Interviewer: A lone histidine stands out among the hydrophobic and acidic residues of a helical site on our target, an Hpt domain-containing protein from Rhodobacterales.

The target is: MINWNKADELREDIGVDDFGEIVEVFLQEVEEELATLTDKPVAELPASMHFLKGSALNLGFEDFAEKCRQGERAANQIEISALLSCYNASKKQFLEKYQLD

The starting binder, a nanobody, is: QVQLVETGGGLVQPGGSLRLSCTASGFTFPPIYMNWVRQAPGKGLEWLSGIFLSVGIAYYADSVKGRFTISRDNAKNTLYLQMNSLQPDDTAVYFCAKPENIGGAFLGGGLEYDYWGQGTQVTVSS

Co-folded model of the target and the binder:
């Protein structure tokens, strides 16, 4: 579900003291885009999926990034509820791992 | 349309200082993350520094740590690089750059930024 090696590399690069604050910046960016999805026409969804995929990979959210990749390629098949469930599960695991919850 | 314009380059003696500016337009400022990158003659691109503009947290390459300071003025849509203790091997074209979103390269990664300025020449002559 999560690439913990990627997440640990991010944490080392950012520094332990800044990690929580920067993770919040990444999560806020993702959540703001996710909140717009139901109001968008299908034609605009591939751009949102590309954006979400890139943002999620910085945190190592590989299952979520794969769902975004699939949605980028097949926008008419996007299941927003499944996308949100995957994101929320990934976020919960990530925050619990690093004691940011 | 996104535009990044660098200014403040020039000729300086070893040990001198310069402040570079990058003025941004065509998008909502501040973006989440911006960077300075340089290219010395005959060499590849070198990431120097990046900043998370909303929180003001900045990072530096080892080669410039302690000598260079990245900063911003969000009200002026401007990114800065204060360069002190300049040496001849700091001679390069200096670019500001940003990803489309956080999902782009940052912290000295693959230098996969989506938007770049034209660059400003800094020459440190001994």
């Amino acid at each position: 579900m999560i690439n913990w090696n990627k997440a640990d590399e991010l944490r080392e690069d950012i520094g332990v003291d800044d990690f929580g604050e920067i993770v919040e910046v990444f999560l806020q960016e993702v959540e703001e885009e996710l909140a717009t999805l139901t109001d968008k026409p299908v034609a605009e969804l591939p751009a949102s999926m590309h954006f979400l995929k890139g943002s999620a990979l910085n945190l190592g959210f590989e299952d979520f990034a794969e769902k975004c990749r699939q949605g980028e390629r097949a926008a008419n098949q996007i299941e927003i509820s499944a996308l949100l469930s995957c994101y929320n599960a990934s976020k919960k695991q990530f925050l619990e791992k690093y004691q940011l919850d | 349309q996104v535009q990044l314009v660098e200014t403040g380059g020039g000729l300086v003696q070893p040990g001198g200082s310069l402040r570079l500016s990058c003025t941004a337009s065509g998008f909502t400022f501040p973006p989440i993350y911006m960077n300075w990158v340089r290219q010395a003659p005959g060499k590849g691109l070198e990431w120097l520094s990046g900043i998370f503009l909303s929180v003001g947290i900045a990072y530096y390459a080892d080669s410039v740590k302690g000598r260079f300071t990245i900063s911003r003025d969000n009200a002026k849509n401007t990114l800065y690089l204060q360069m002190n203790s300049l040496q001849p091997d700091d001679t390069a074209v200096y670019f500001c750059a940003k990803p489309e979103n956080i999902g782009g390269a940052f912290l000295g990664g693959g230098l996969e930024y989506d938007y770049w300025g034209q660059g400003t020449q800094v020459t440190v002559s001994s």

Designer: All structures and binding effects here are computed predictions, not laboratory measurements. Numbering runs sequentially along each chain, without an antibody scheme.

Interviewer: Is the binder edit pair Ile57→Met/Gly103→Tyr an upgrade?

Designer: No, more of a predicted sidegrade, so the start remains the incumbent, our best so far. In CDR2, Met57 covers target Asp18, Glu21 and Ile22 as isoleucine does. In CDR3, Tyr103 reaches target Leu57 and makes a backbone hydrogen bond to Asn58, but binder Tyr59 loses its bond to target Ile14.

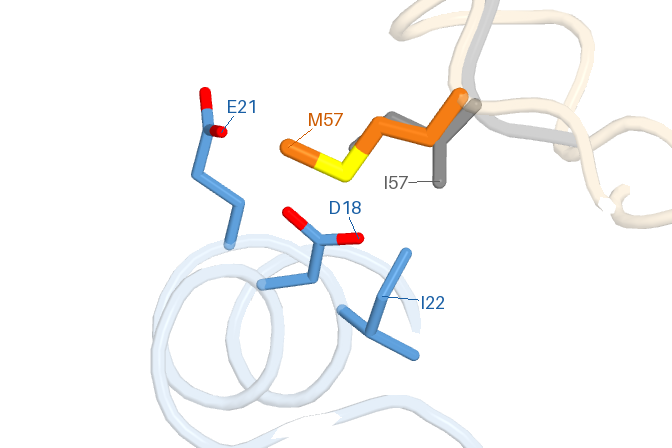
Ile57→Met beside target Asp18, Glu21 and Ile22, with the old side chain gray, the new orange and target residues blue. The close-ups each come from a single predicted structure, whose polar contacts are dashed; the text counts only contacts that most of the models share.

Interviewer: Does Phe52→Glu/Phe106→Gly hurt binding?

Designer: Yes, predicted binding suffers badly, and no reliable pose emerges. In the incumbent, Phe52 rests on target Ile22 and Phe26, and Phe106 on target Leu10. Removing both rings probably strips away hydrophobic packing.

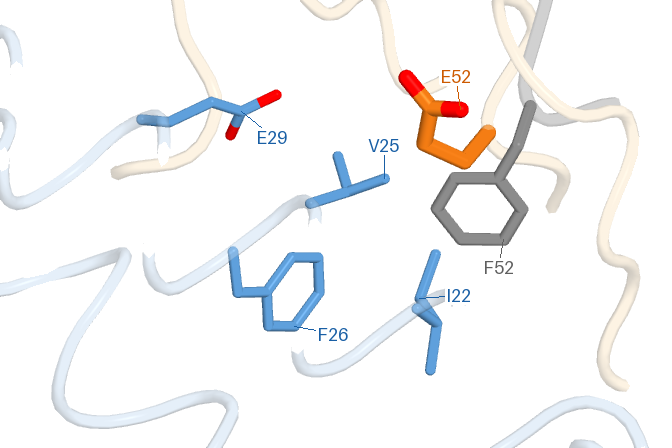
Phe52→Glu near target Ile22, Val25, Phe26 and Glu29.

Interviewer: Does Ile57→Phe/Ile102→Thr bind less well than the incumbent?

Designer: Yes, less well in the prediction, with its placement uncertain. Ile102 lies against target Phe26 and Glu29. Smaller, polar threonine may cover that ring poorly, though the added bulk at binder position 57 could also matter.

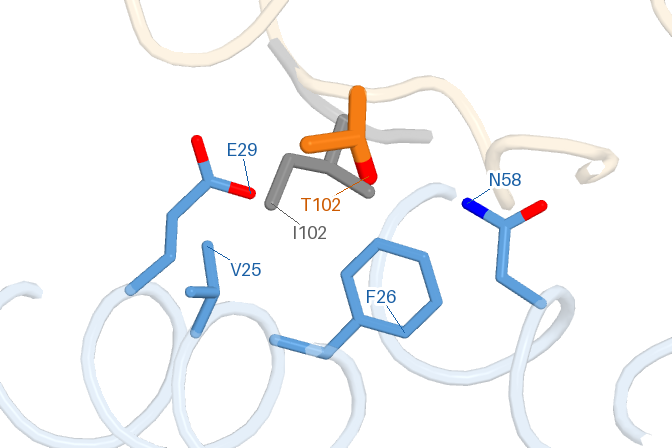
Ile102→Thr laid onto the earlier pose, near target Phe26, Glu29 and Asn58.

Interviewer: Is Leu53→Pro/Gly104→Val an upgrade?

Designer: No, a large predicted downgrade, without a dependable pose. Leu53 has no steady target contact and Gly104 only grazes target Asn58, so contacts explain little. Proline and branched valine may restrict the shapes these loops can take.

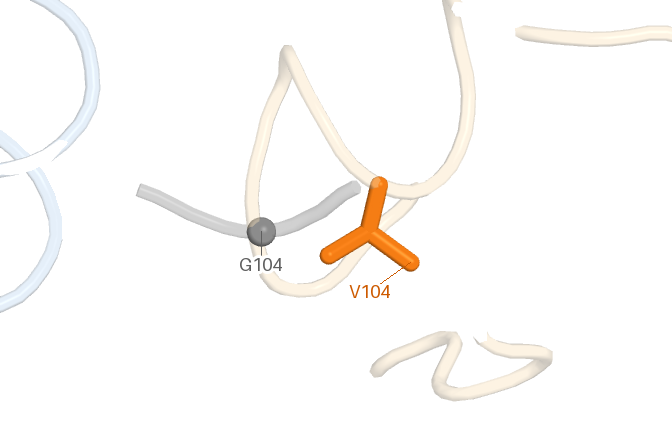
Gly104→Val laid onto the earlier pose, with no target residue close enough to draw.

Interviewer: Does Ile102→Phe/Gly104→Ala hurt binding?

Designer: No, it is predicted to help, and becomes the incumbent. Phe102 keeps the contact with target Phe26 and the backbone bond to Asn58, but gives up Glu29. Ala104 still just brushes target Asn58, while Ile32 in CDR1 gains target Phe26. Better burial of that ring or a stiffer loop could be responsible.

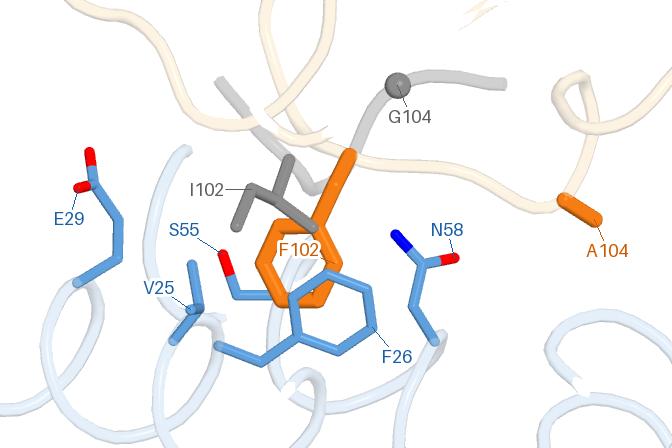
Ile102→Phe/Gly104→Ala near target Phe26, Glu29 and Asn58.

Interviewer: Does Phe52→Ile/Gly103→His bind less well than this incumbent?

Designer: Yes, far less well by prediction, and its pose is unresolved. Isoleucine is hydrophobic but may not replace a flat ring against target Ile22 and Phe26. Histidine also adds bulk where glycine skims target Asn58.

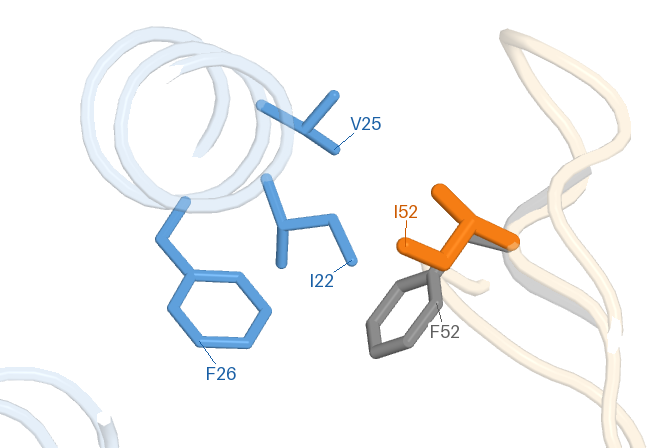
Phe52→Ile laid onto the earlier pose, near target Ile22, Val25 and Phe26.

Interviewer: Is Phe52→Leu/Phe102→Tyr an upgrade?

Designer: No, a steep computed downgrade, with no trustworthy pose. Both original rings meet target Phe26. Leucine reshapes one contact and tyrosine brings a polar hydroxyl to the other, and either could disturb the fit.

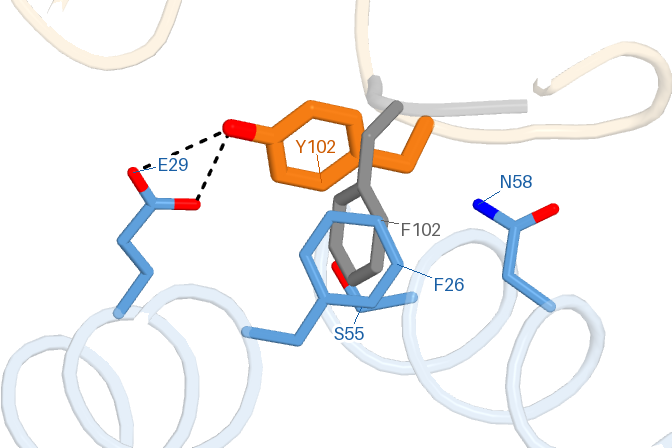
Phe102→Tyr near target Phe26, Glu29, Ser55 and Asn58.

Interviewer: Does Tyr59→Arg/Phe102→Tyr hurt binding?

Designer: Yes, it hurts modelled binding. Tyr59 lies against target Ile14 and Ile22 and hydrogen-bonds to Asp18 and the Ile14 backbone. Arginine trades these for a salt bridge and backbone bond with target Asp13. Tyr102 keeps target Phe26 but loses the Asn58 bond. Since a pose survives with Tyr102, the previous step's larger loss probably involves binder Leu52.

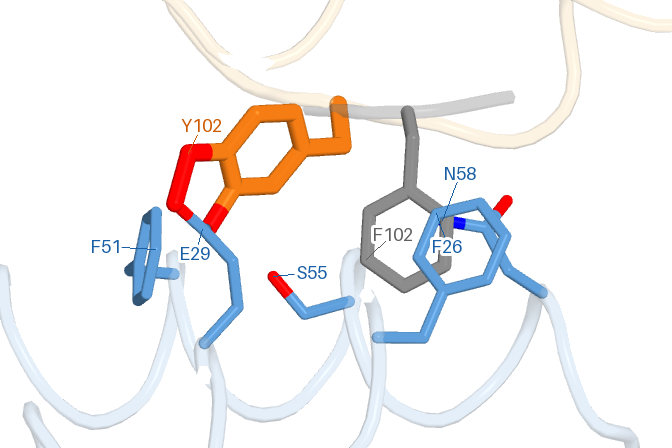
Phe102→Tyr near target Phe26, Phe51 and Asn58.

Interviewer: Does Val55→His/Ala104→Asn bind less well than the incumbent?

Designer: Yes, it is expected to bind far less well, and cannot be placed confidently. Val55 sits against target Glu21, and Ala104 lightly meets target Asn58. Larger polar side chains may fit poorly at either spot.

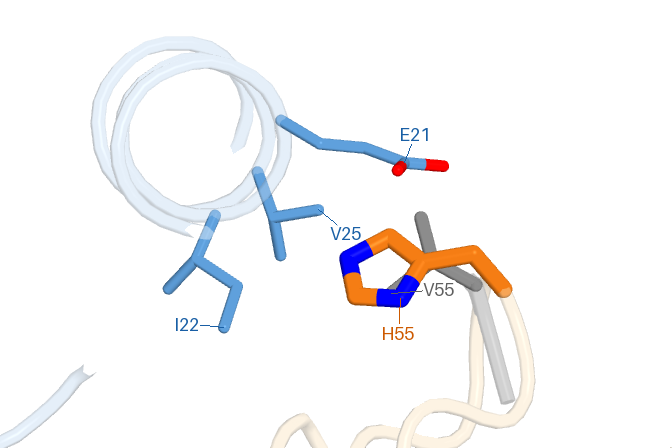
Val55→His laid onto the earlier pose, near target Glu21, Ile22 and Val25.

Interviewer: Is Phe52→Val/Ile57→Tyr an upgrade?

Designer: No, a large predicted downgrade, again without a settled pose. Both original residues touch target Ile22. Valine probably leaves a gap there that a ring at binder position 57 cannot fill.

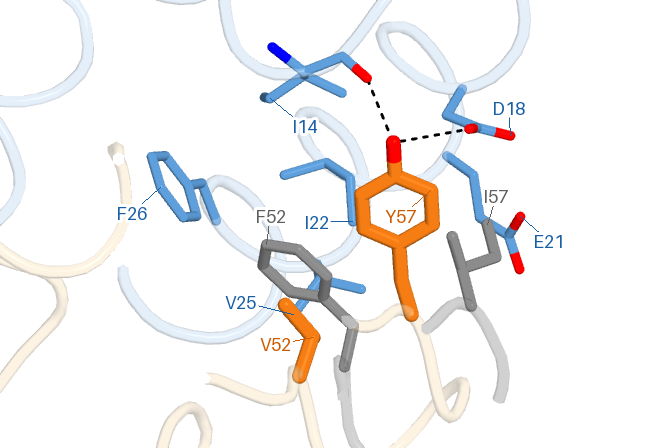
Phe52→Val/Ile57→Tyr near target Asp18, Glu21, Ile22 and Phe26.

Interviewer: Does Ile32→Pro/Phe102→His hurt binding?

Designer: Yes, computed binding falls sharply. Ile32 covers target Val25, Phe26 and Glu29, whereas proline only grazes Val25 and Glu29. His102 touches target Phe26 and Glu29 but lacks the Asn58 bond. Together they likely thin the hydrophobic cover on this helix.

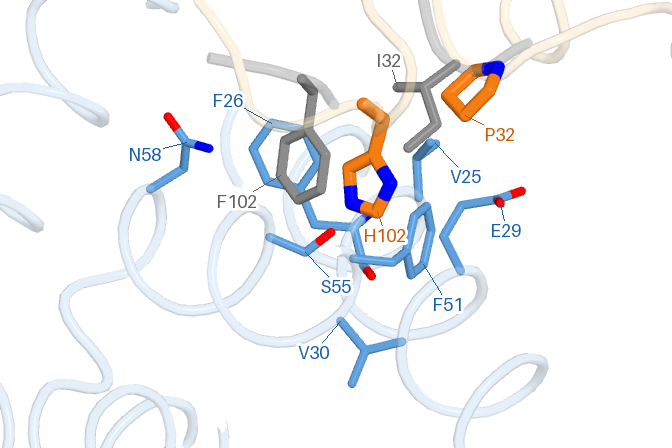
Ile32→Pro/Phe102→His near target Val25, Phe26, Glu29 and Asn58.

Interviewer: Does Ile57→Thr/Phe106→Ala bind less well than the incumbent?

Designer: Yes, far less well as modelled, with no reliable placement. Both edits shrink hydrophobic side chains, plausibly uncovering target Ile22 and Leu10.

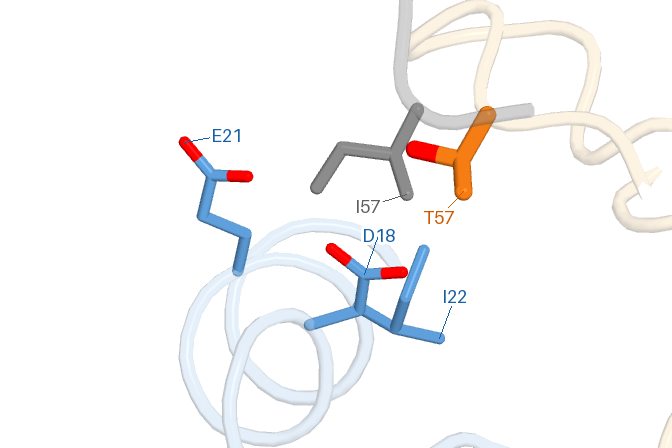
Ile57→Thr near target Asp18, Glu21 and Ile22.

Interviewer: Is Glu100→Lys/Phe102→Ile an upgrade?

Designer: Yes, a predicted upgrade, and both edits join Ala104 in the incumbent. Restored Ile102 spans target Val25, Phe26 and Glu29, its backbone bonding to Glu29 instead of Asn58. Lys100 only brushes target His50 and Phe51, but binder Glu112 gains a hydrogen bond to His50. Binder Ile32 and Tyr59 lose some packing. Lysine may suit this acidic target, though its share is not isolated.

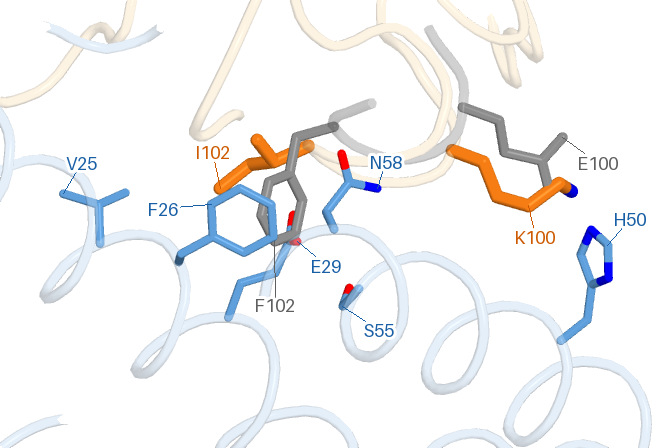
Glu100→Lys/Phe102→Ile near target Val25, Phe26, Glu29 and His50.

Interviewer: Does Ile57→Pro/Asn101→Gln hurt binding?

Designer: Yes, it hurts predicted binding, despite some new CDR3 contacts. Proline keeps target Asp18 but loses Glu21 and Ile22. Gln101 still leans on target Phe51, without asparagine's hydrogen bonds to that residue's backbone and to Ser55. One extra carbon may put the amide out of register.

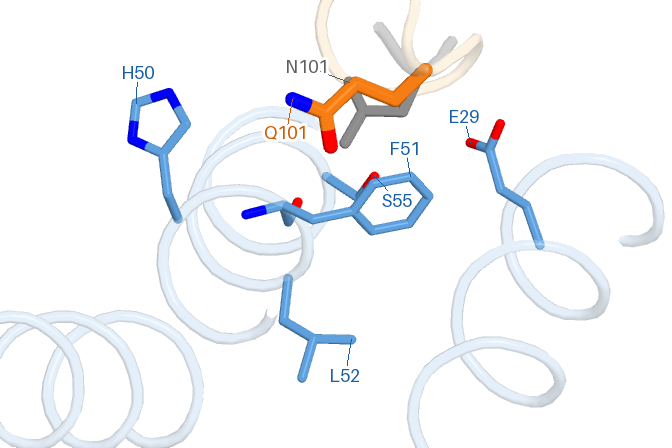
Asn101→Gln near target His50, Phe51 and Ser55.

Interviewer: Does Val55→Ile/Gly56→Asn bind less well than the incumbent?

Designer: No, about as well by prediction, so neither edit is kept. Ile55 firms up valine's faint contact with target Glu21, and binder Phe106 gains target Phe26, without clear benefit. Position 56 finds no steady partner either way.

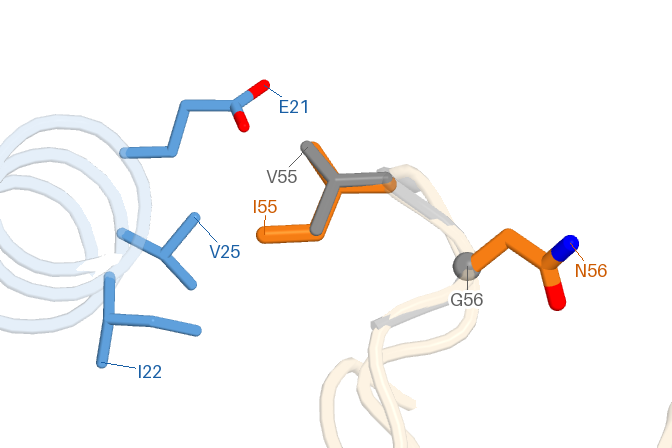
Val55→Ile/Gly56→Asn near target Glu21, Ile22 and Val25.

Interviewer: Is Val55→Ile/Ile57→Arg an upgrade?

Designer: Yes, a computed upgrade, and the new incumbent. Arg57 forms a salt bridge with target Asp18, while Ile55 takes over the packing against target Glu21 and Ile22. Binder Tyr59 regains target Ile22, and binder Gly103 adds a backbone bond to target Glu29. The previous step suggests Ile55 is insufficient alone, so charge pairing and packing may work together.

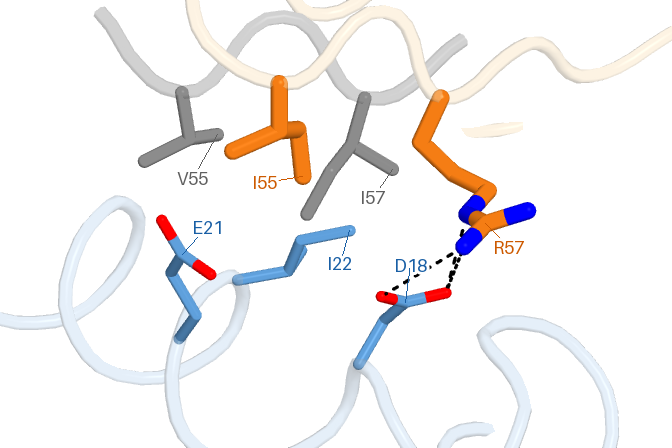
Val55→Ile/Ile57→Arg near target Asp18, Glu21 and Ile22.

Interviewer: Does Ile32→Pro/Asn101→Arg hurt binding?

Designer: Yes, severely in the prediction. Proline weakens the contact with target Val25. Arg101 stays against target Phe51 but loses asparagine's hydrogen bonds. The bonds from binder Ala104 to target Asn58 and binder Glu112 to target His50 also vanish, suggesting that CDR3 shifts.

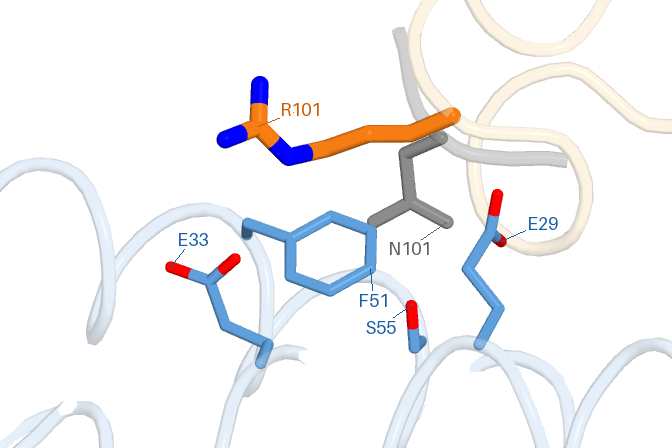
Asn101→Arg near target Glu29, Glu33, Phe51 and Ser55.

Interviewer: Does Leu53→Thr/Arg57→Ile bind less well than the incumbent?

Designer: Yes, less well as computed. Ile57 recovers its packing on target Glu21 and Ile22 but cannot make the Asp18 salt bridge. Neither leucine nor threonine at binder position 53 steadily touches the target, so the lost charge pair is the likelier cause.

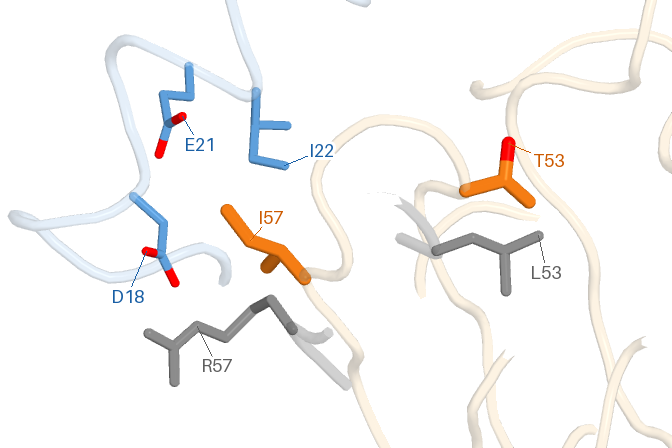
Leu53→Thr/Arg57→Ile near target Asp18, Glu21 and Ile22.

Interviewer: Is Leu53→Thr/Ser54→Arg an upgrade?

Designer: No, a predicted sidegrade, and the incumbent stays. Thr53 again has no steady partner. Arg54 gains a salt bridge to target Glu21 where serine makes no lasting contact, but binder Ile55 slips off target Ile22, perhaps cancelling the gain.

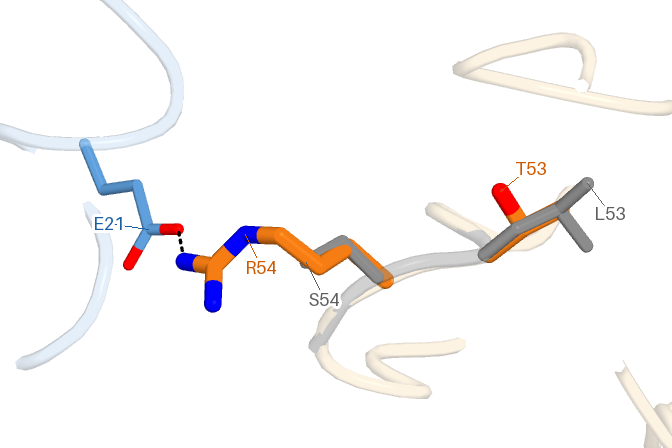
Leu53→Thr/Ser54→Arg near target Glu21.

Interviewer: Which design is best overall?

Designer: The one carrying Val55→Ile/Ile57→Arg/Glu100→Lys/Gly104→Ala. It is predicted to bind far better than the start, with a confidently modelled interface.

Its sequence is: QVQLVETGGGLVQPGGSLRLSCTASGFTFPPIYMNWVRQAPGKGLEWLSGIFLSIGRAYYADSVKGRFTISRDNAKNTLYLQMNSLQPDDTAVYFCAKPKNIGAAFLGGGLEYDYWGQGTQVTVSS

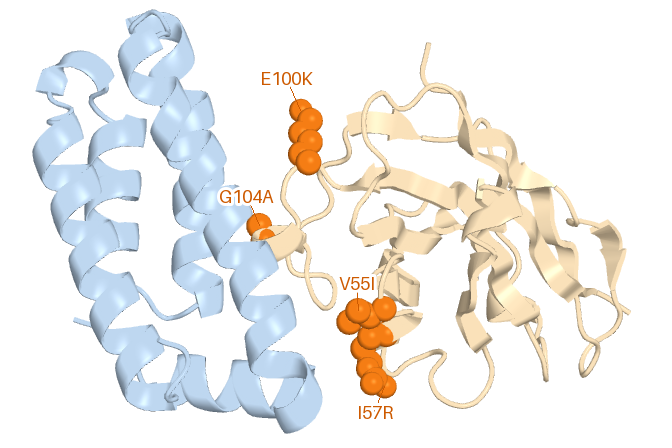
The final complex, with the target pale blue, the binder pale orange and side chains that differ from the start as orange spheres.

Interviewer: What does this target want from a binder?

Designer: The predictions favor hydrophobic cover over target Leu10, Ile14, Ile22, Val25 and Phe26, supplied by the binder's aromatic Phe52, Tyr59 and Phe106 and isoleucines at 32, 55 and 102. Around that core, they favor binder Arg57 pairing with target Asp18, binder Asn101 hydrogen-bonding to target Phe51 and Ser55, and binder Glu112 meeting target His50, with lysine at binder position 100. Small Gly103 and Ala104 bring the binder's backbone to target Asn58, though tyrosine appears tolerated at 103.

They disfavor removing the binder's rings at 52 or 106, proline at 32, 53 or 57, longer side chains at 101, and valine or asparagine at 104. Because the edits come in pairs, each single-position preference remains an inference. A new salt bridge is not enough in itself: the favored one comes with the neighboring hydrophobic packing preserved.